The target was the transcriptional regulator MraZ from a Planctomycetota bacterium.

Target sequence: MVFTGESFHSLDTKHRVFVPKRFQNVLGSAADGPPKLVLTRGFENSLFLFSISGFSAVLRRLKTQPFGGPRMRNMQRRFFSNVHETQLDASGRVVLPEKLRRYAEIQKEVVMVGVADRAEIWDRARWERFDEEGADEYDELDVVLTGDAYVEEPQSDETSLT

Starting minibinder sequence: SSREERIRAKSEDQVNKSLDAIADYLDENPEKIDEFKEKLEEFSNAVGRKSTSLETILSIAEIMLKQAEEIGIPELISLIKELVEEIKKAMQ

Predicted starting complex, target first:
Amino acid sequence: MVFTGESFHSLDTKHRVFVPKRFQNVLGSAADGPPKLVLTRGFENSLFLFSISGFSAVLRRLKTQPFGGPRMRNMQRRFFSNVHETQLDASGRVVLPEKLRRYAEIQKEVVMVGVADRAEIWDRARWERFDEEGADEYDELDVVLTGDAYVEEPQSDETSLT
Amino acid sequence: SSREERIRAKSEDQVNKSLDAIADYLDENPEKIDEFKEKLEEFSNAVGRKSTSLETILSIAEIMLKQAEEIGIPELISLIKELVEEIKKAMQ
């Protein structure tokens, strides 16, 4: 199952927001308790929402080492200090931590967007501007969706697929 | 913004407050009905979509009310009736 579609919600006074049922289905069921999830800082002033298993896959791709040099340690601090493991409440809401809300510039209204292996949480007004400004870019998917990777390297038998 | 947009936004704020009260009740009474989770989220999304008609929002709330009445939880019925009244006020 993957995260798809968009849904619109408002934060309450405790900074909680409803998670769509179809996203809750992707999170899966806990044997004793509400679904667990991971919130992280994303890009473009967005937040990422992962299932526990989805986040584990991200960690495997990062292949981090425990005692790298100063640059690696700084990257690790910045990434992991913005990782929040949490769970839904009984009504299916998640608390958005203040640090993440500040980064995403979330005021009140949010949009949750499925992006296959994760969901993203955006400020509503920022999402609408992003979506409006990129409205003509959808047709650029033509190359991707036709599946034709006519991709040729000049002197190599190896084909790069993108 | 236009006067109509300000009136709609104020009405949505009151509706969202009523929705939050229902969600808070269920959080404080977790042994109650899990099936309301889906309807709460559906309602929240319908209100959040500015294009959703108030008639559609009302129909979702009335389904929630019927479900609460079938189960017979007086506090939940009362909260959902308040939600329905807020939507009806917004339609006037």
């Amino acid at each position: 199952m993957v995260f798809t579609g968009e849904s619109f919600h408002s934060l309450d006074t405790k900074h909680r927001v409803f998670v769509p049922k179809r996203f809750q289905n992707v999170l899966g069921s806990a044997a004793d308790g509400p679904p667990k999830l991971v919130l992280t800082r994303g890009f473009e002033n967005s937040l990422f929402l992962f299932s526990i298993s989805g986040f584990s896959a991200v960690l495997r791709r990062l292949k981090t080492q425990p005692f790298g040099g100063p640059r690696m340690r700084n990257m690790q601090r910045r990434f992991f200090s913005n990782v929040h493991e949490t769970q839904l409440d009984a009504s299916g809401r998640v608390v958005l931590p203040e640090k993440l809300r500040r980064y995403a510039e979330i005021q009140k209204e949010v949009v949750m967007v499925g992006v296959a292996d994760r969901a993203e949480i955006w400020d509503r007004a920022r999402w609408e501007r992003f979506d409006e400004e990129g409205a003509d870019e959808y047709d650029e998917l033509d190359v991707v969706l036709t599946g034709d990777a006519y991709v040729e390297e000049p002197q190599s038998d190896e084909t790069s697929l993108t | 913004s236009s006067r109509e947009e300000r009136i709609r936004a104020k009405s949505e704020d009151q509706v969202n407050k009523s929705l939050d009260a229902i969600a808070d009740y269920l959080d404080e009474n977790p042994e109650k009905i899990d099936e309301f989770k889906e309807k709460l989220e559906e309602f929240s999304n319908a209100v959040g979509r500015k294009s959703t008609s108030l008639e559609t929002i009302l129909s979702i709330a009335e389904i929630m009310l019927k479900q609460a009445e079938e189960i017979g939880i007086p506090e939940l019925i009362s909260l959902i009736k308040e939600l329905v009244e807020e939507i009806k006020k917004a339609m006037q």

All structures were computed, and every outcome rests on a predicted assessment of the interface rather than a measured affinity.

## Design 1: a glycine in helix 2

The binder edit G48->M gave a poorer predicted binder than the starting design. The backbone of G48 had formed a hydrogen bond with target R124. With methionine, the model could not place the binder reliably. Glycine allows an unusually close approach, which a long side chain may have obstructed. The starting design remained the current lead.

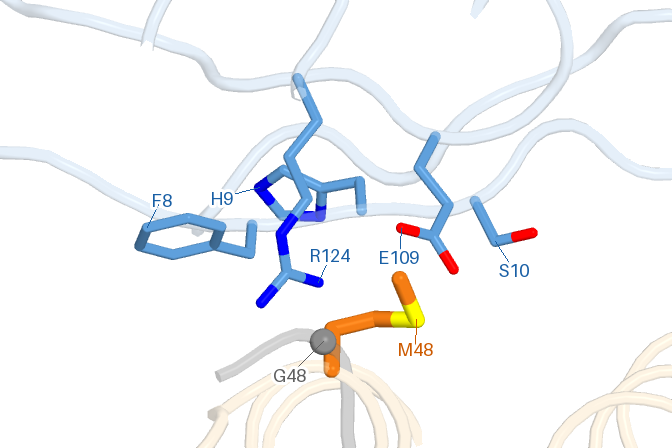
G48->M near target F8, H9 and R124, with the old side chain in gray, the new one in orange and target residues in blue. These views use one predicted model apiece and draw its polar contacts as dashes; the description keeps to bonds found in a majority of the models.

## Design 2: two positions in helix 1

With A23->L/L26->A, the binder was less likely to bind, by the model, and both edits were dropped. A23 had rested against target F18 and R93, while L26 only grazed target A90. No dependable pose emerged. Leucine may have crowded position 23, or shortening L26 may have weakened the binder's own packing, but the effects could not be separated.

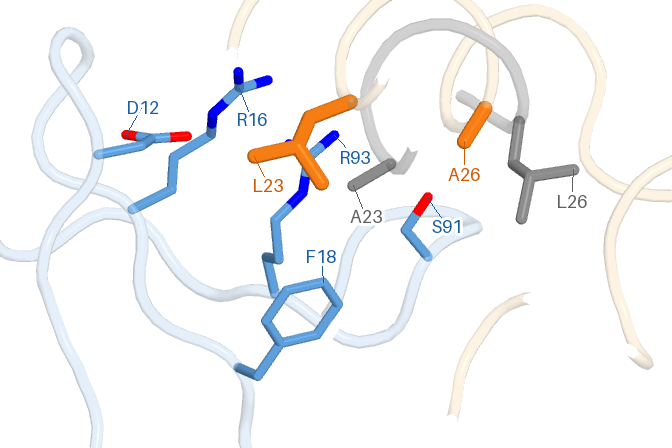
A23->L/L26->A, shown with target F18, S91 and R93.

## Design 3: two positions in helix 2

L40->A/N45->V was inferior by the score and was not kept. L40 had lain against target F18, and N45 had hydrogen-bonded to the backbone of target F8. The new pose was uncertain. Alanine offers an aromatic ring less hydrophobic surface, and valine has no side-chain group for hydrogen bonding, so either edit could have been responsible.

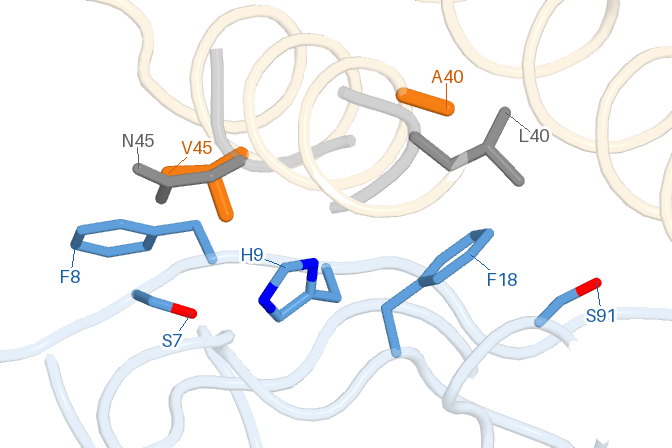
L40->A/N45->V laid onto the earlier pose, beside target F8, H9 and F18.

## Design 4: two acidic residues

D20->N/E41->D produced a far better predicted binder, which became the current lead. In helix 1, D20 had sat near the like charge of target D12. The neutral N20 instead packed against D12 and hydrogen-bonded to target R93. In helix 2, E41 had touched target H9 and P20, whereas the shorter D41 lay against target K21 and formed a salt bridge with it.

The binder also shifted on the target. Binder D24 no longer sat close to target D12, L40 reached target S91, and K37 exchanged its hydrogen bond to the backbone of target A90 for one to Q24. There were apparent costs, since K37 approached the positive target K21 and binder D27 lost its salt bridge to target R16. Better charge matching plausibly explained the gain, although neither edit could be credited alone.

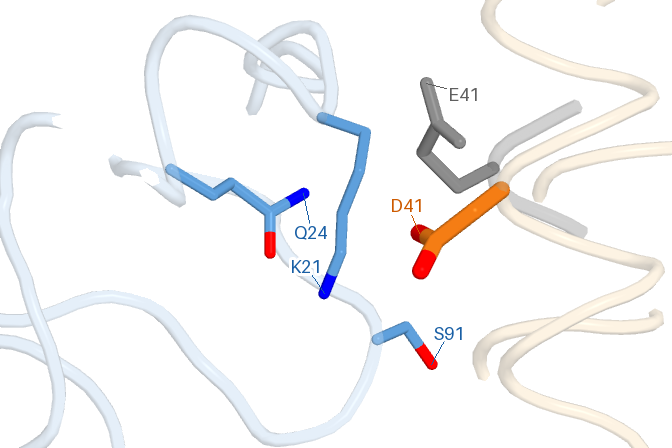
E41->D with the old binder laid onto the new pose, near target K21, Q24 and S91.

## Design 5: an edit in each contacting helix

A23->D/N45->V was predicted to be very harmful, leaving the current lead unchanged. A23 had nestled against target F18 and R93, with its backbone hydrogen-bonded to target S91. Since the shift in pose, N45 had bonded to the backbone of target K21. The variant had no trustworthy placement. Burying a carboxylate beside F18 and removing the amide of N45 were both possible causes.

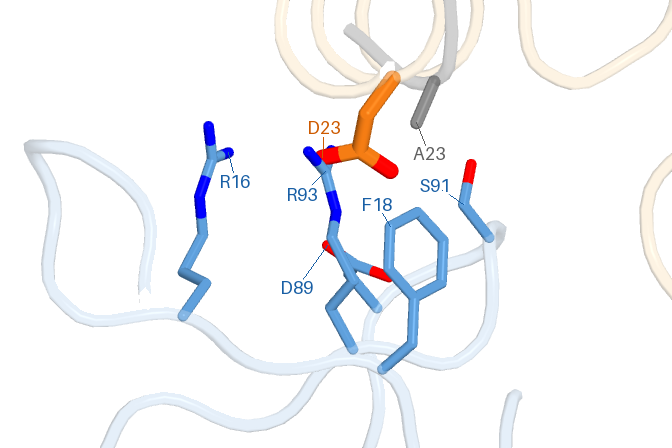
A23->D laid onto the earlier pose, among target F18, S91 and R93.

## Design 6: an aspartate in helix 1

D27->T left the design about as likely to bind, by the model, and was not adopted. D27 had formed a salt bridge with target R93 while sitting against the negative target D89. Threonine preserved the packing on D89 and the hydrogen bonds to target S91, and also touched target A90. Losing an attraction and a repulsion together may have roughly balanced out.

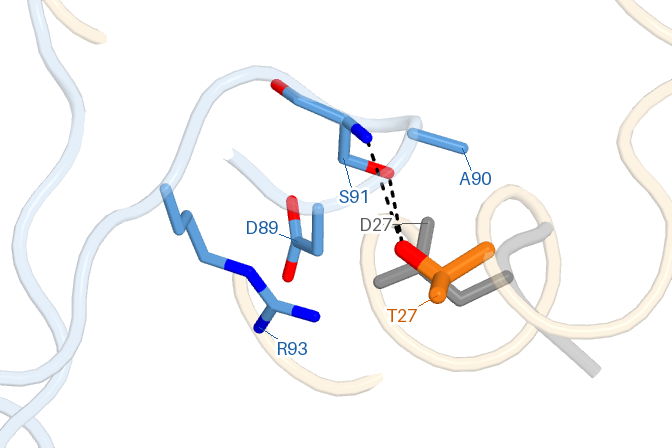
D27->T beside target D89, A90, S91 and R93.

## Design 7: near the amino terminus

E4->A was superior by the score, and this design took over as the current lead. Neither residue made a lasting contact with the target, so the interface offered no explanation. Alanine's preference for helices, or the removal of a negative charge, may have acted indirectly.

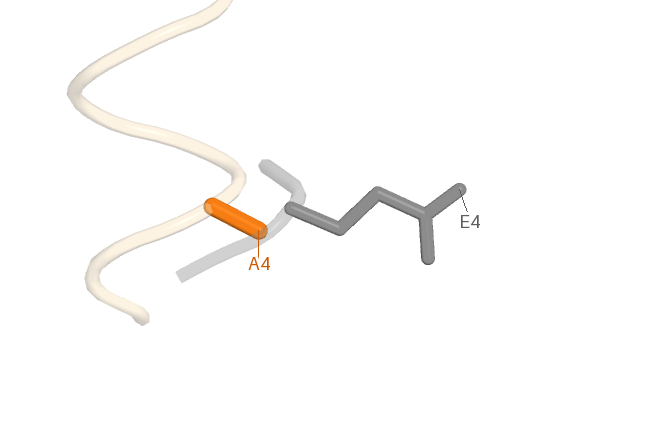
E4->A, with no target residue close enough to be drawn.

## Design 8: an alanine in helix 1

A23->M made the design much less likely to bind, by the model, and was discarded. Methionine retained alanine's contacts with target F18, R93 and S91, and added packing on S91. Binder N16 also gained a hydrogen bond to target S10. However, binder L19 and L40 both lost contact with F18, and K37 lost its bond to target Q24. The larger side chain probably held its neighbours away from the target.

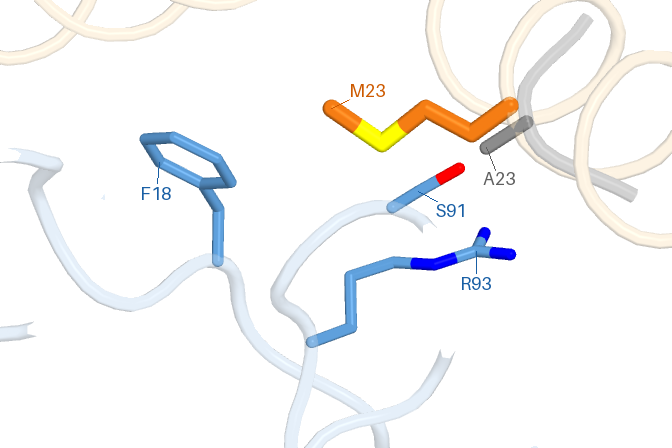
A23->M against target F18, S91 and R93.

## Design 9: position 48 in the shifted pose

Applied to the current lead, G48->M gave a far poorer predicted binder and was again set aside. G48 had formed a hydrogen bond with target F8, backbone to backbone. Methionine kept this bond and spread across target S7, H9, F18, V19 and P20. Binder K37 regained its bond to the backbone of target A90 and moved away from K21, but binder L40 lost F18. The added bulk seemed to disturb existing packing that mattered more than the new contacts.

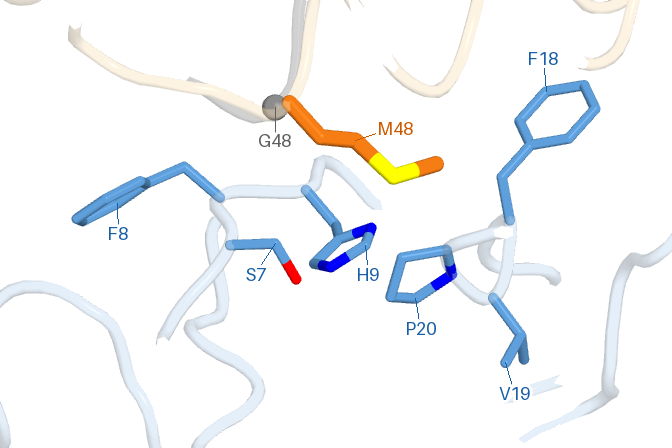
M48 of the G48->M edit among target S7, F8, H9, F18, V19 and P20.

## Design 10: the loop after helix 2

K50->Y was predicted to be harmful and was not retained. K50 had packed on target F8 and formed a salt bridge with target E128, despite the nearby positive charge of target R124. Tyrosine kept only the F8 contact. Although binder D27 gained a hydrogen bond to the backbone of target A90, the result suggested that the salt bridge had been worth the repulsion.

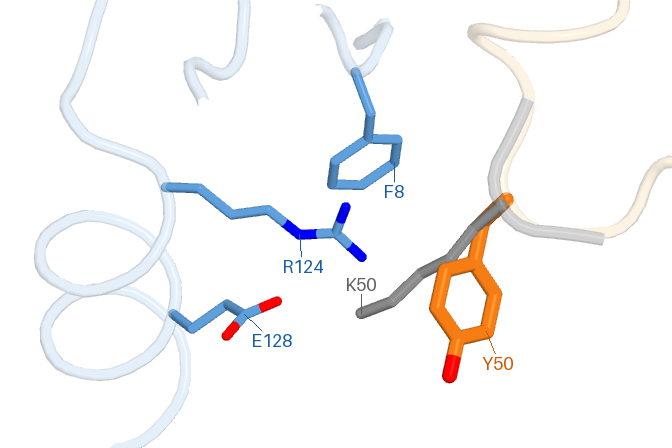
K50->Y near target F8, R124 and E128.

## Design 11: tryptophan at position 40

L40->W proved inferior by the score, so leucine stayed. Like leucine, tryptophan contacted target F18 and S91, and it added a hydrogen bond to the S91 backbone. Binder N20 reached F18 and D27 bonded to the backbone of target A90, but binder A23 lost its bond to S91, and K37 lost both S91 and target Q24. The broad ring may have been too large to fit without displacing these neighbours.

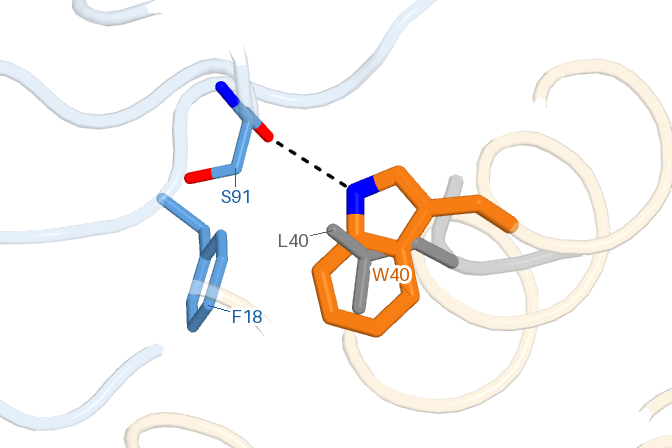
L40->W beside target F18 and S91.

## Design 12: isoleucine at position 40

L40->I yielded a better predicted binder and was carried forward as the current lead. Isoleucine maintained the packing on target F18 but gave up leucine's contact with target S91. The contacts alone did not account for the gain. Its different branching may have fitted the F18 ring more comfortably while preserving the same hydrophobic volume.

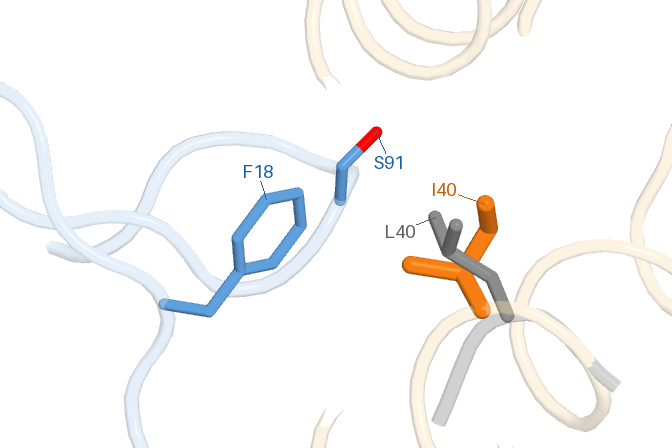
L40->I beside target F18 and S91.

## Design 13: helices 1 and 3

A23->M/Q67->K was far inferior by the score and was rejected. Position 67, in helix 3, made no persistent target contact with either residue. M23 again added packing on target S91 to alanine's contacts, while binder L19 lost target F18. Hydrogen bonds from binder N16 to the backbone of target L11, and from the N20 backbone to target R93, also disappeared. Given design 8, methionine was the likelier cause.

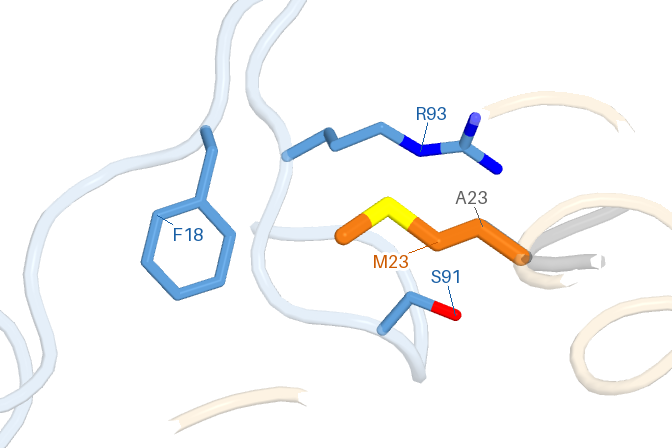
A23->M with target F18, S91 and R93.

## Design 14: helix 1 and the loop

Combining A23->M/K50->Y was predicted to be strongly harmful, and the current lead stood. A23 had fitted against target F18 and R93, and K50 had linked to target F8 and E128. The model now settled on no reliable pose. Each edit had been unfavorable alone, so crowding and the missing salt bridge may both have contributed.

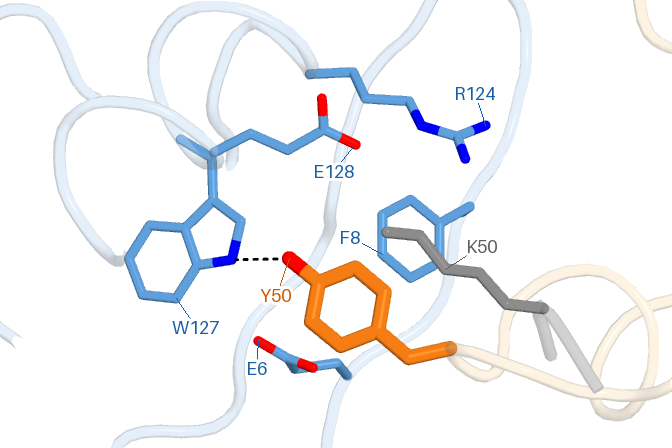
K50->Y, shown with target F8, R124, W127 and E128.

## Design 15: a pair in helix 1

After D13->F/A23->Q, the design was far less likely to bind, by the model, and neither edit was kept. Binder D13 had formed a salt bridge with target K108, which phenylalanine cannot make, and glutamine brought polar bulk to the position facing target F18. With the pose uncertain and the edits paired, neither could be singled out.

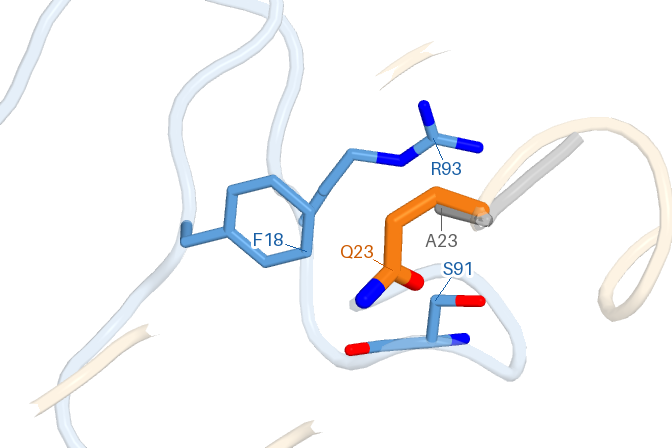
A23->Q laid onto the earlier pose, near target F18, S91 and R93.

## The resulting binder

Design 12 was the best overall. It carried E4->A/D20->N/L40->I/E41->D, had a confidently modelled interface and was a far better predicted binder than the starting design.

Final sequence: SSRAERIRAKSEDQVNKSLNAIADYLDENPEKIDEFKEKIDEFSNAVGRKSTSLETILSIAEIMLKQAEEIGIPELISLIKELVEEIKKAMQ

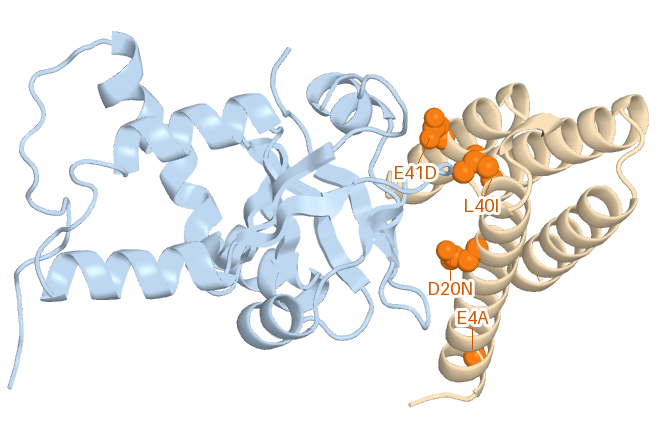
The whole final complex, with the target in pale blue, the binder in pale orange and side chains that differ from the start as orange spheres.

## What the predictions favored

The predictions favored close, modestly sized packing around target F18, supplied by binder L19, A23, I40 and S44. Alanine suited position 23, where every design with a larger residue fared worse, although only methionine was tested alone. Position 40 favored isoleucine over leucine, and leucine over tryptophan. Glycine at 48 was preferred to methionine beside the backbone of target F8.

Around this centre, the model favored complementary polar groups. Neutral N20 beside target D12 and R93, together with acidic D41 facing target K21, gave the largest gain. Lysine at 50, paired with target E128, was preferred to tyrosine, while position 27 accepted aspartate or threonine for hydrogen bonding to target S91. Binder D13 with target K108, D24 with target R16 and R93, and N45 with the backbone of target K21 added further links, though none was tested in isolation. Above all, the predictions argued against extra bulk at positions 23, 40 and 48, where new contacts came at the expense of established ones.